Scientist: How does a nanobody grip a surface where charged side chains, aromatic rings and exposed backbone lie together? The target is a Bacillaceae DNA-deoxyinosine glycosylase, and both chains are numbered sequentially, without antibody numbering.

Target: MRIESMKPIVGPEPKLLIVGSMPGAKSLAEQQYYAHPRNHFWMIIGDLFGYPLYEASYQMKQEIMMDHHVAVWDVLKHCEREGSLDQDIRSEVPNDVQSFLERHPHIRTIGCNGRKAYDSLTRHVPLHEEVYISYLPSTSPVPGRNVKTYEQKRDAWKNLFKEAAIIE

Starting nanobody: QVQLVESGGGLVQAGGSLRLSCGASGTNFEMSSAGWYRQASGKQRELVASITLGGDPYYADSVKGRFTISRDNAKNTVYLQMNSLKPEDTAVYYCKAIIMRGSRHRNYWGQGTQVTVSS

Colleague: It has to suit helix, strand and loop at once. The structures here are computed, and each effect on binding is a judgment from a modelled interface, not a measurement. Each step mutates the incumbent, the best design so far.

Scientist: If the binder carries S103T/N107F in CDR3, does it lose grip?

Colleague: Yes, its predicted grip loosens, so the starting design stays. T103 keeps the hydrogen bond to target E163. F107 lies against target T122, P126 and L127 but gives up asparagine's bond to the L127 backbone, and binder W109 loses contact with target E129.

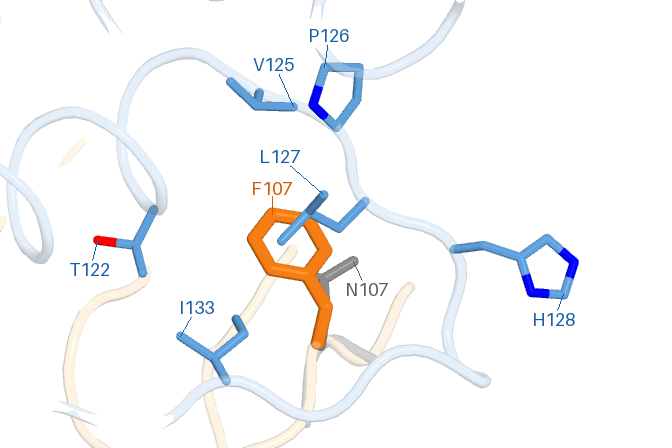
N107F near target T122, P126 and L127, with the old side chain gray, the new one orange and target residues blue. The close-ups each come from a single predicted structure, whose polar contacts are dashed; a bond that most other predictions lack is treated as absent in the text.

Scientist: Would S33D/Y58W outcompete the incumbent?

Colleague: No, it is predicted to lose badly, with no reliable docking arrangement. Binder S33 normally hydrogen-bonds to target T122, and Y58 rests on target R123 and H124. An acid near target D119 or an oversized ring could be responsible.

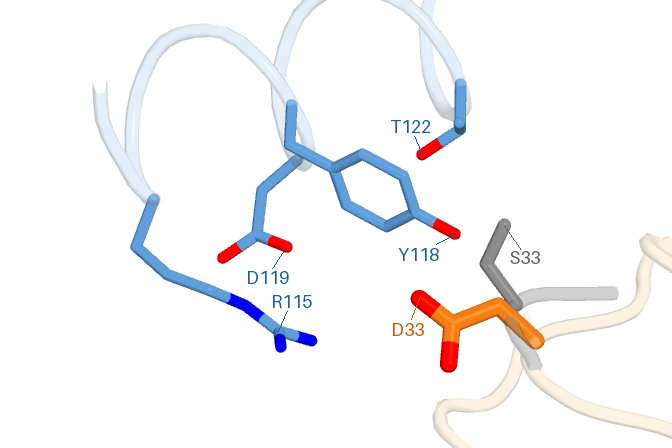
S33D with target R115, Y118, D119 and T122.

Scientist: Is S33R/H105Y likely to hurt the interaction?

Colleague: Yes, severely in the prediction. The model cannot place this binder with confidence either, so what replaces the S33 bond to target T122, or the H105 contacts with target Y118 and I133, is unknown.

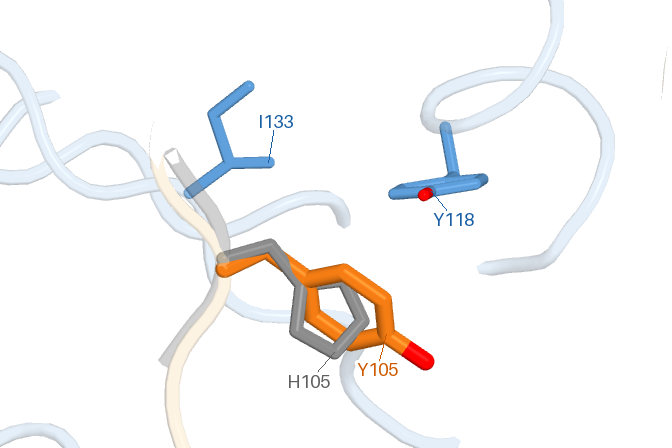
H105Y with target Y118 and I133.

Scientist: With R104F/H105Y/N107T, would the binder hold more firmly?

Colleague: Yes, more firmly in the model, and this becomes the incumbent. F104 trades arginine's hydrogen bond to target T109 for packing across T109, Y132, S134, L160 and E163, a patch that plausibly suits a flat, nonpolar ring. Y105 loses histidine's bond to target Y118 but keeps the packing and the backbone pairing with I133. T107 touches target L127 without the old bond. No mutation gets sole credit, though Y105's presence here points to S33R as the previous step's problem.

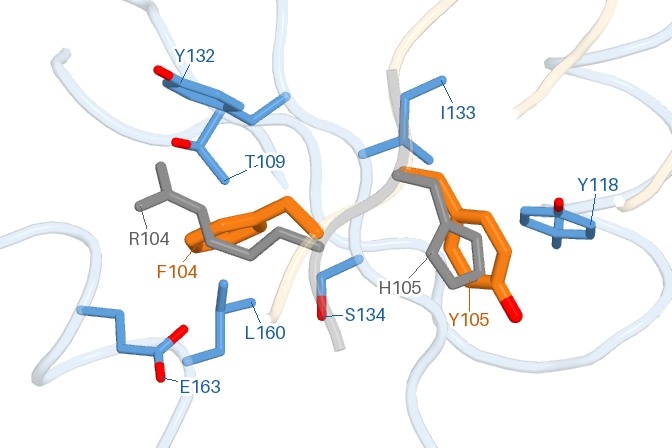
R104F/H105Y with target T109, Y118, Y132, I133 and L160.

Scientist: Does S32D/I98V loosen the grip?

Colleague: No, the computed grip tightens, and both mutations carry forward. In CDR1, D32 keeps serine's hydrogen bond to target Y118 and adds packing against it; a carboxylate is a good acceptor for a tyrosine hydroxyl. The smaller V98 still reaches target T122, although binder W109 loses its packing on target E129.

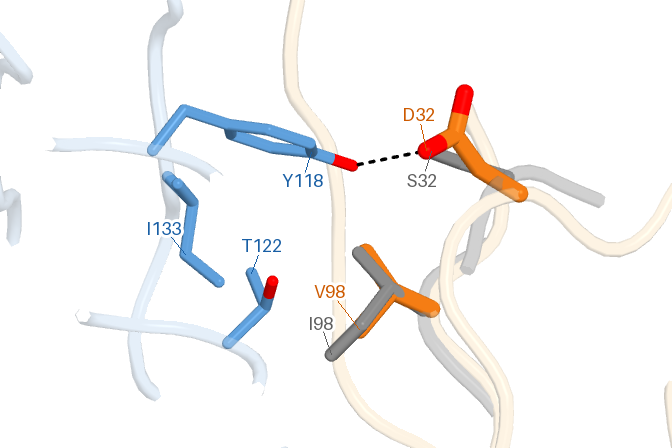
S32D/I98V with target Y118, T122 and I133.

Scientist: Would R106Y/T107N beat the incumbent?

Colleague: No, it should lose by a wide margin, according to the model. Y106 lies against target Y132 but drops arginine's bond to the E129 backbone. N107 packs on target L127 and bonds to the V131 backbone, where threonine only grazes the target. Binder F104 also leaves target T109, so the loop may sit less well.

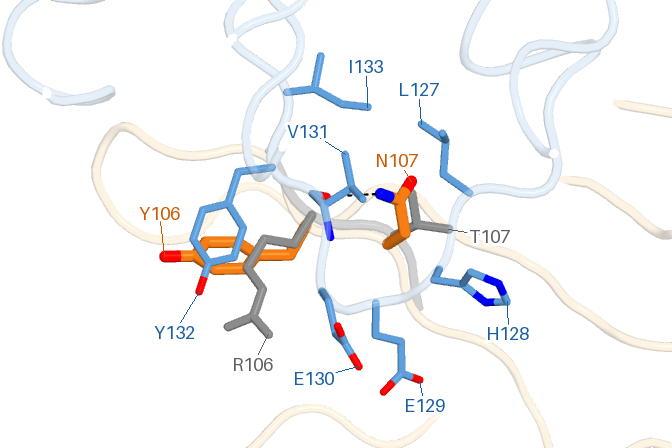
R106Y/T107N with target L127, E129, V131 and Y132.

Scientist: Is T52N/F104M/Y105M likely to do harm?

Colleague: Yes, it is predicted to hurt. N52 loses threonine's faint contact with target D119, while M105 preserves tyrosine's contacts. M104 keeps only target Y132 and S134, suggesting that a flexible chain covers this patch less well than a ring.

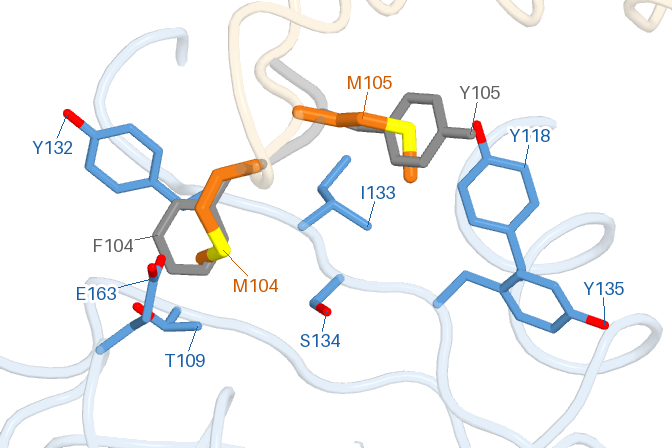
F104M/Y105M with target Y118, Y132, I133 and S134.

Scientist: Would S33N/G54D give a firmer hold?

Colleague: Yes, the modelled hold is firmer, making this the new incumbent. N33 keeps the bond to target T122, adds one to D119 and packs against Y118. A neutral amide can both donate and accept hydrogen bonds, which may explain why it fits where the charged replacements do not. D54, like glycine, makes no lasting contact. Nearby, binder S50 now bonds to target R123, and T52 settles against target D119.

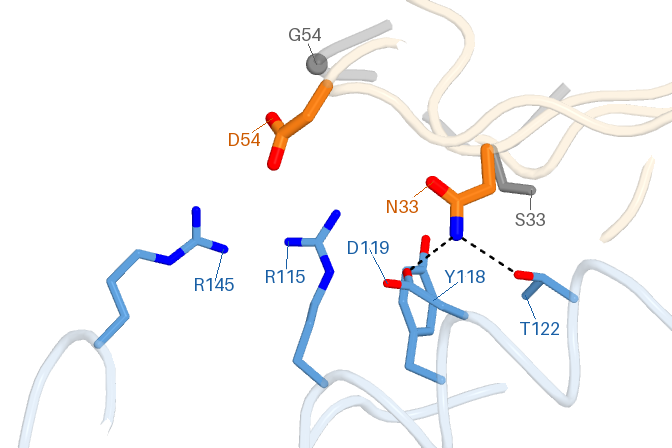
S33N/G54D with target R115, Y118, D119 and T122.

Scientist: Does D54E/Y58F, in CDR2, cost any grip?

Colleague: No, the predicted grip is about the same, so the incumbent stands. The longer E54 reaches a salt bridge with target R115, to no net benefit. F58 keeps the packing on target R123 and H124, suggesting that tyrosine's hydroxyl is dispensable.

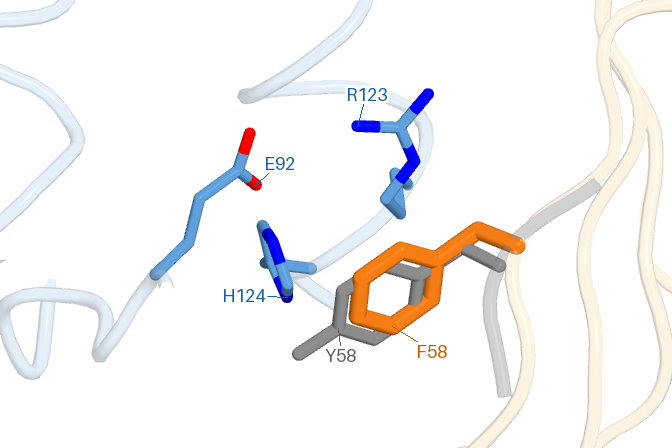
Y58F with target E92, R123 and H124.

Scientist: Would T52E/F104G win against the incumbent?

Colleague: No, it is expected to lose. Glycine strips away the ring's packing, merely brushing target Y132 and I133. E52 forms a salt bridge with target R123 but puts negative charge beside target D119, and binder S50 loses its R123 bond. New contacts elsewhere, including a bridge from binder D32 to target R115, do not compensate.

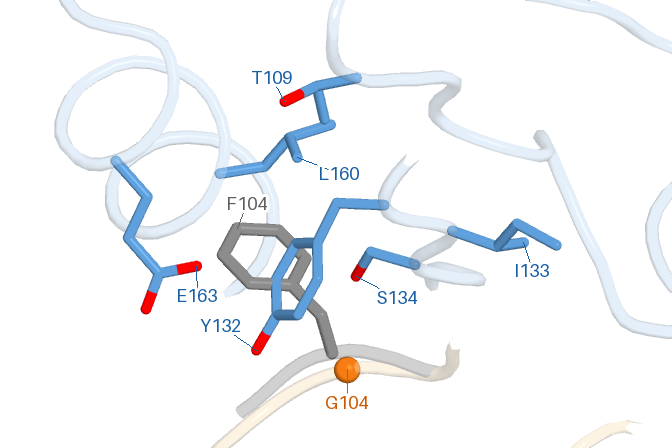
F104G with target T109, Y132, I133 and L160.

Scientist: Is D56S/Y105R/R106E likely to weaken the interaction?

Colleague: Yes, the predicted harm is large. S56 loses a marginal contact with target R123. R105 keeps tyrosine's contacts and adds a bond to target Y118. E106 still touches target Y132 but loses the E129 backbone bond, and brings an acid to an already acidic loop, which may be unfavorable. Binder F104 also slips off target T109 and L160.

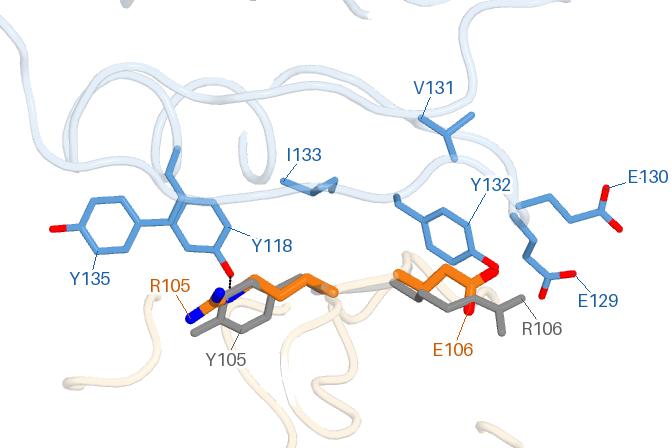
Y105R/R106E with target Y118, E129, Y132 and I133.

Scientist: With Y58S/F104K/R106H, would it hold more tightly?

Colleague: No, less tightly in the model. S58 touches target R123 but no longer H124. K104 bonds to target T109, much like the original arginine, yet gives up S134 and L160. H106 keeps target Y132 without the E129 bond. Lost packing is a plausible cause, despite new backbone bonds elsewhere.

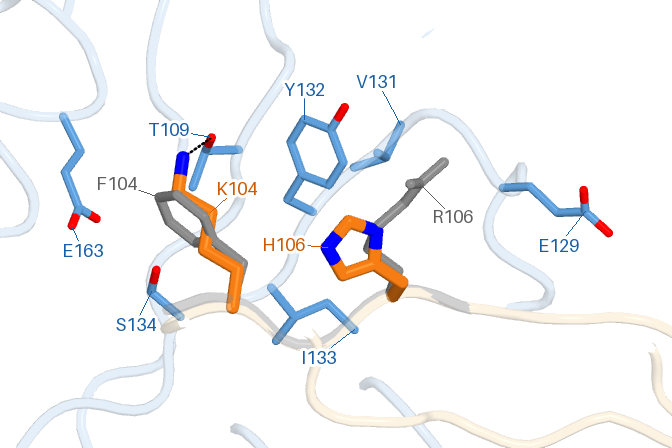
F104K/R106H with target T109, E129, Y132 and S134.

Scientist: Does V98A/R106N/Y108V make the grip slip?

Colleague: Yes, the computed grip weakens. N106 retains both of arginine's contacts, and V108 loses only a glancing touch on target E129. A98 hardly reaches target T122, so it may be too small. Binder D32 and N33 gain contacts with target R115, without rescuing the design.

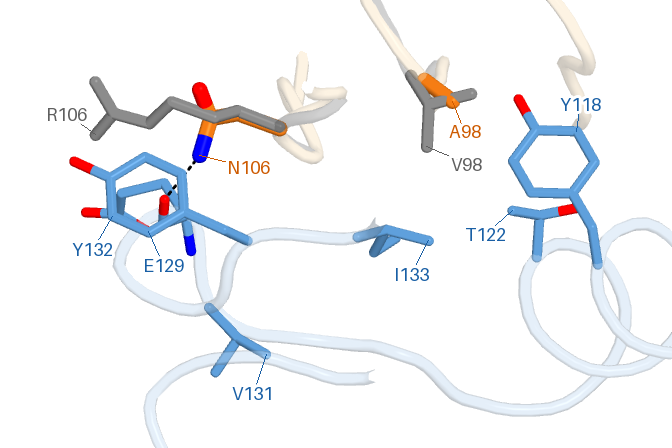
V98A/R106N with target Y118, T122, E129 and Y132.

Scientist: Would G55D/P57T outcompete the incumbent?

Colleague: Plausibly not; they look evenly matched in the prediction, and the incumbent stays. Neither position has a stable contact beforehand, and afterward T57 only skims target R123. Binder D56 gains a salt bridge with R123, again without net benefit.

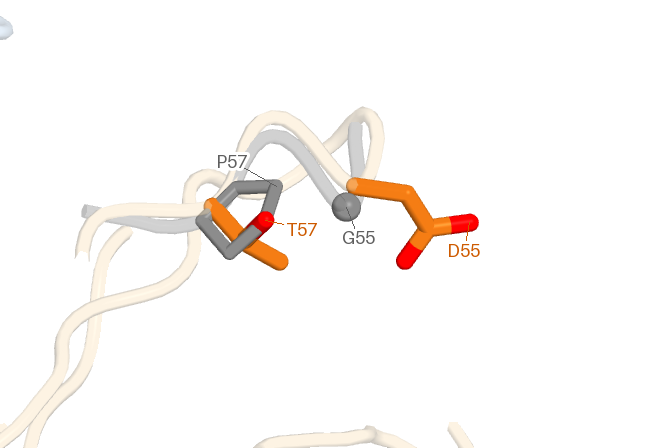
G55D/P57T, with no target residue close enough to be drawn.

Scientist: Is D56Q/F104W/R106I likely to hurt?

Colleague: No, the modelled interaction stays about the same, so nothing carries forward. Q56 loses aspartate's faint touch on target R123. W104 covers phenylalanine's whole patch plus target I133. I106 packs on target E129 and Y132 without the backbone bond, so that bond seems not to be essential.

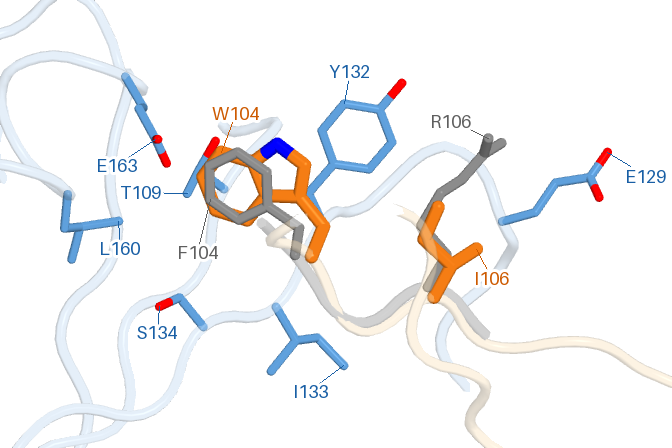
F104W/R106I with target T109, E129, Y132 and L160.

Scientist: Would D56W/Y58M hold the target more firmly?

Colleague: No, less firmly, as predicted. W56 gains a backbone hydrogen bond with target R123, and M58 touches target R123 and H124 just as tyrosine does. The contacts do not explain the loss.

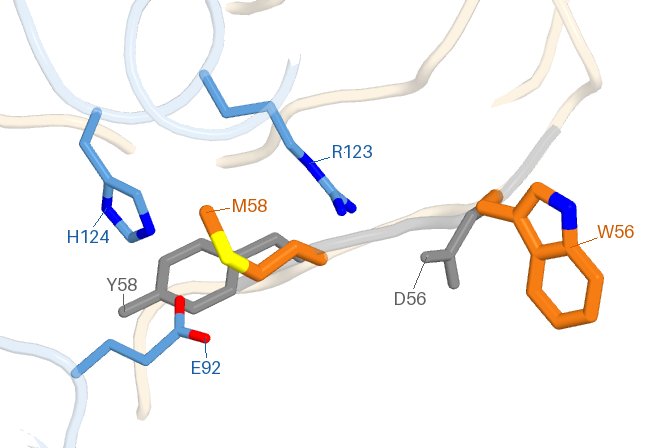
D56W/Y58M with target E92, R123 and H124.

Scientist: Which design comes out best overall?

Colleague: The one carrying S32D/S33N/G54D/I98V/R104F/H105Y/N107T. It is predicted to bind far better than the start, with a confidently modelled interface.

Final nanobody: QVQLVESGGGLVQAGGSLRLSCGASGTNFEMDNAGWYRQASGKQRELVASITLDGDPYYADSVKGRFTISRDNAKNTVYLQMNSLKPEDTAVYYCKAVIMRGSFYRTYWGQGTQVTVSS

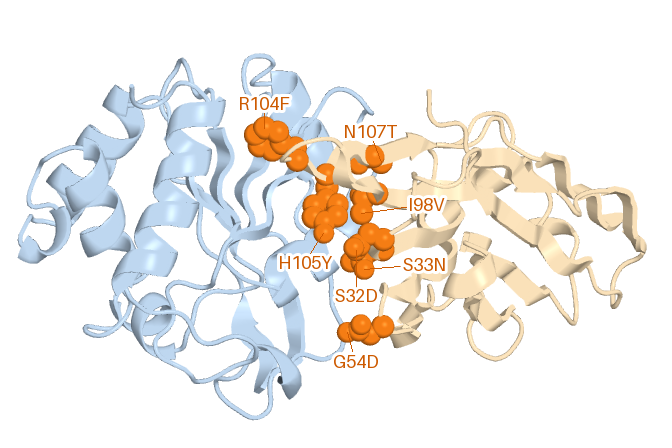
The whole final complex, with the target pale blue, the binder pale orange and side chains that differ from the start as orange spheres.

Scientist: So what does this target want from a binder?

Colleague: Along the target's strand, the predictions favor an aromatic ring at binder 104, phenylalanine or tryptophan, over target Y132 and L160. Beside it, Y105 packs on target Y118 and pairs its backbone with I133, while S103 bonds to E163. R106, T107 and W109 meet the target's loop.

On the target's helix, they favor an acceptor such as D32 for Y118, a neutral amide at 33 for D119 and T122, and a modest nonpolar side chain such as V98 against T122. Tyrosine or phenylalanine at 58 covers target R123 and H124. Binder Y37 and K96 bond to the helix backbone, and L47 and S50 meet R123, though none of these four is varied.

The designs that fare worse suggest avoiding charge at binder 33, acid at 52 or 106, tyrosine at 106, a nonaromatic residue at 104 and alanine at 98. These are inferences, since the mutations always come in groups. Extra salt bridges from binder 54 or 56 bring no predicted gain.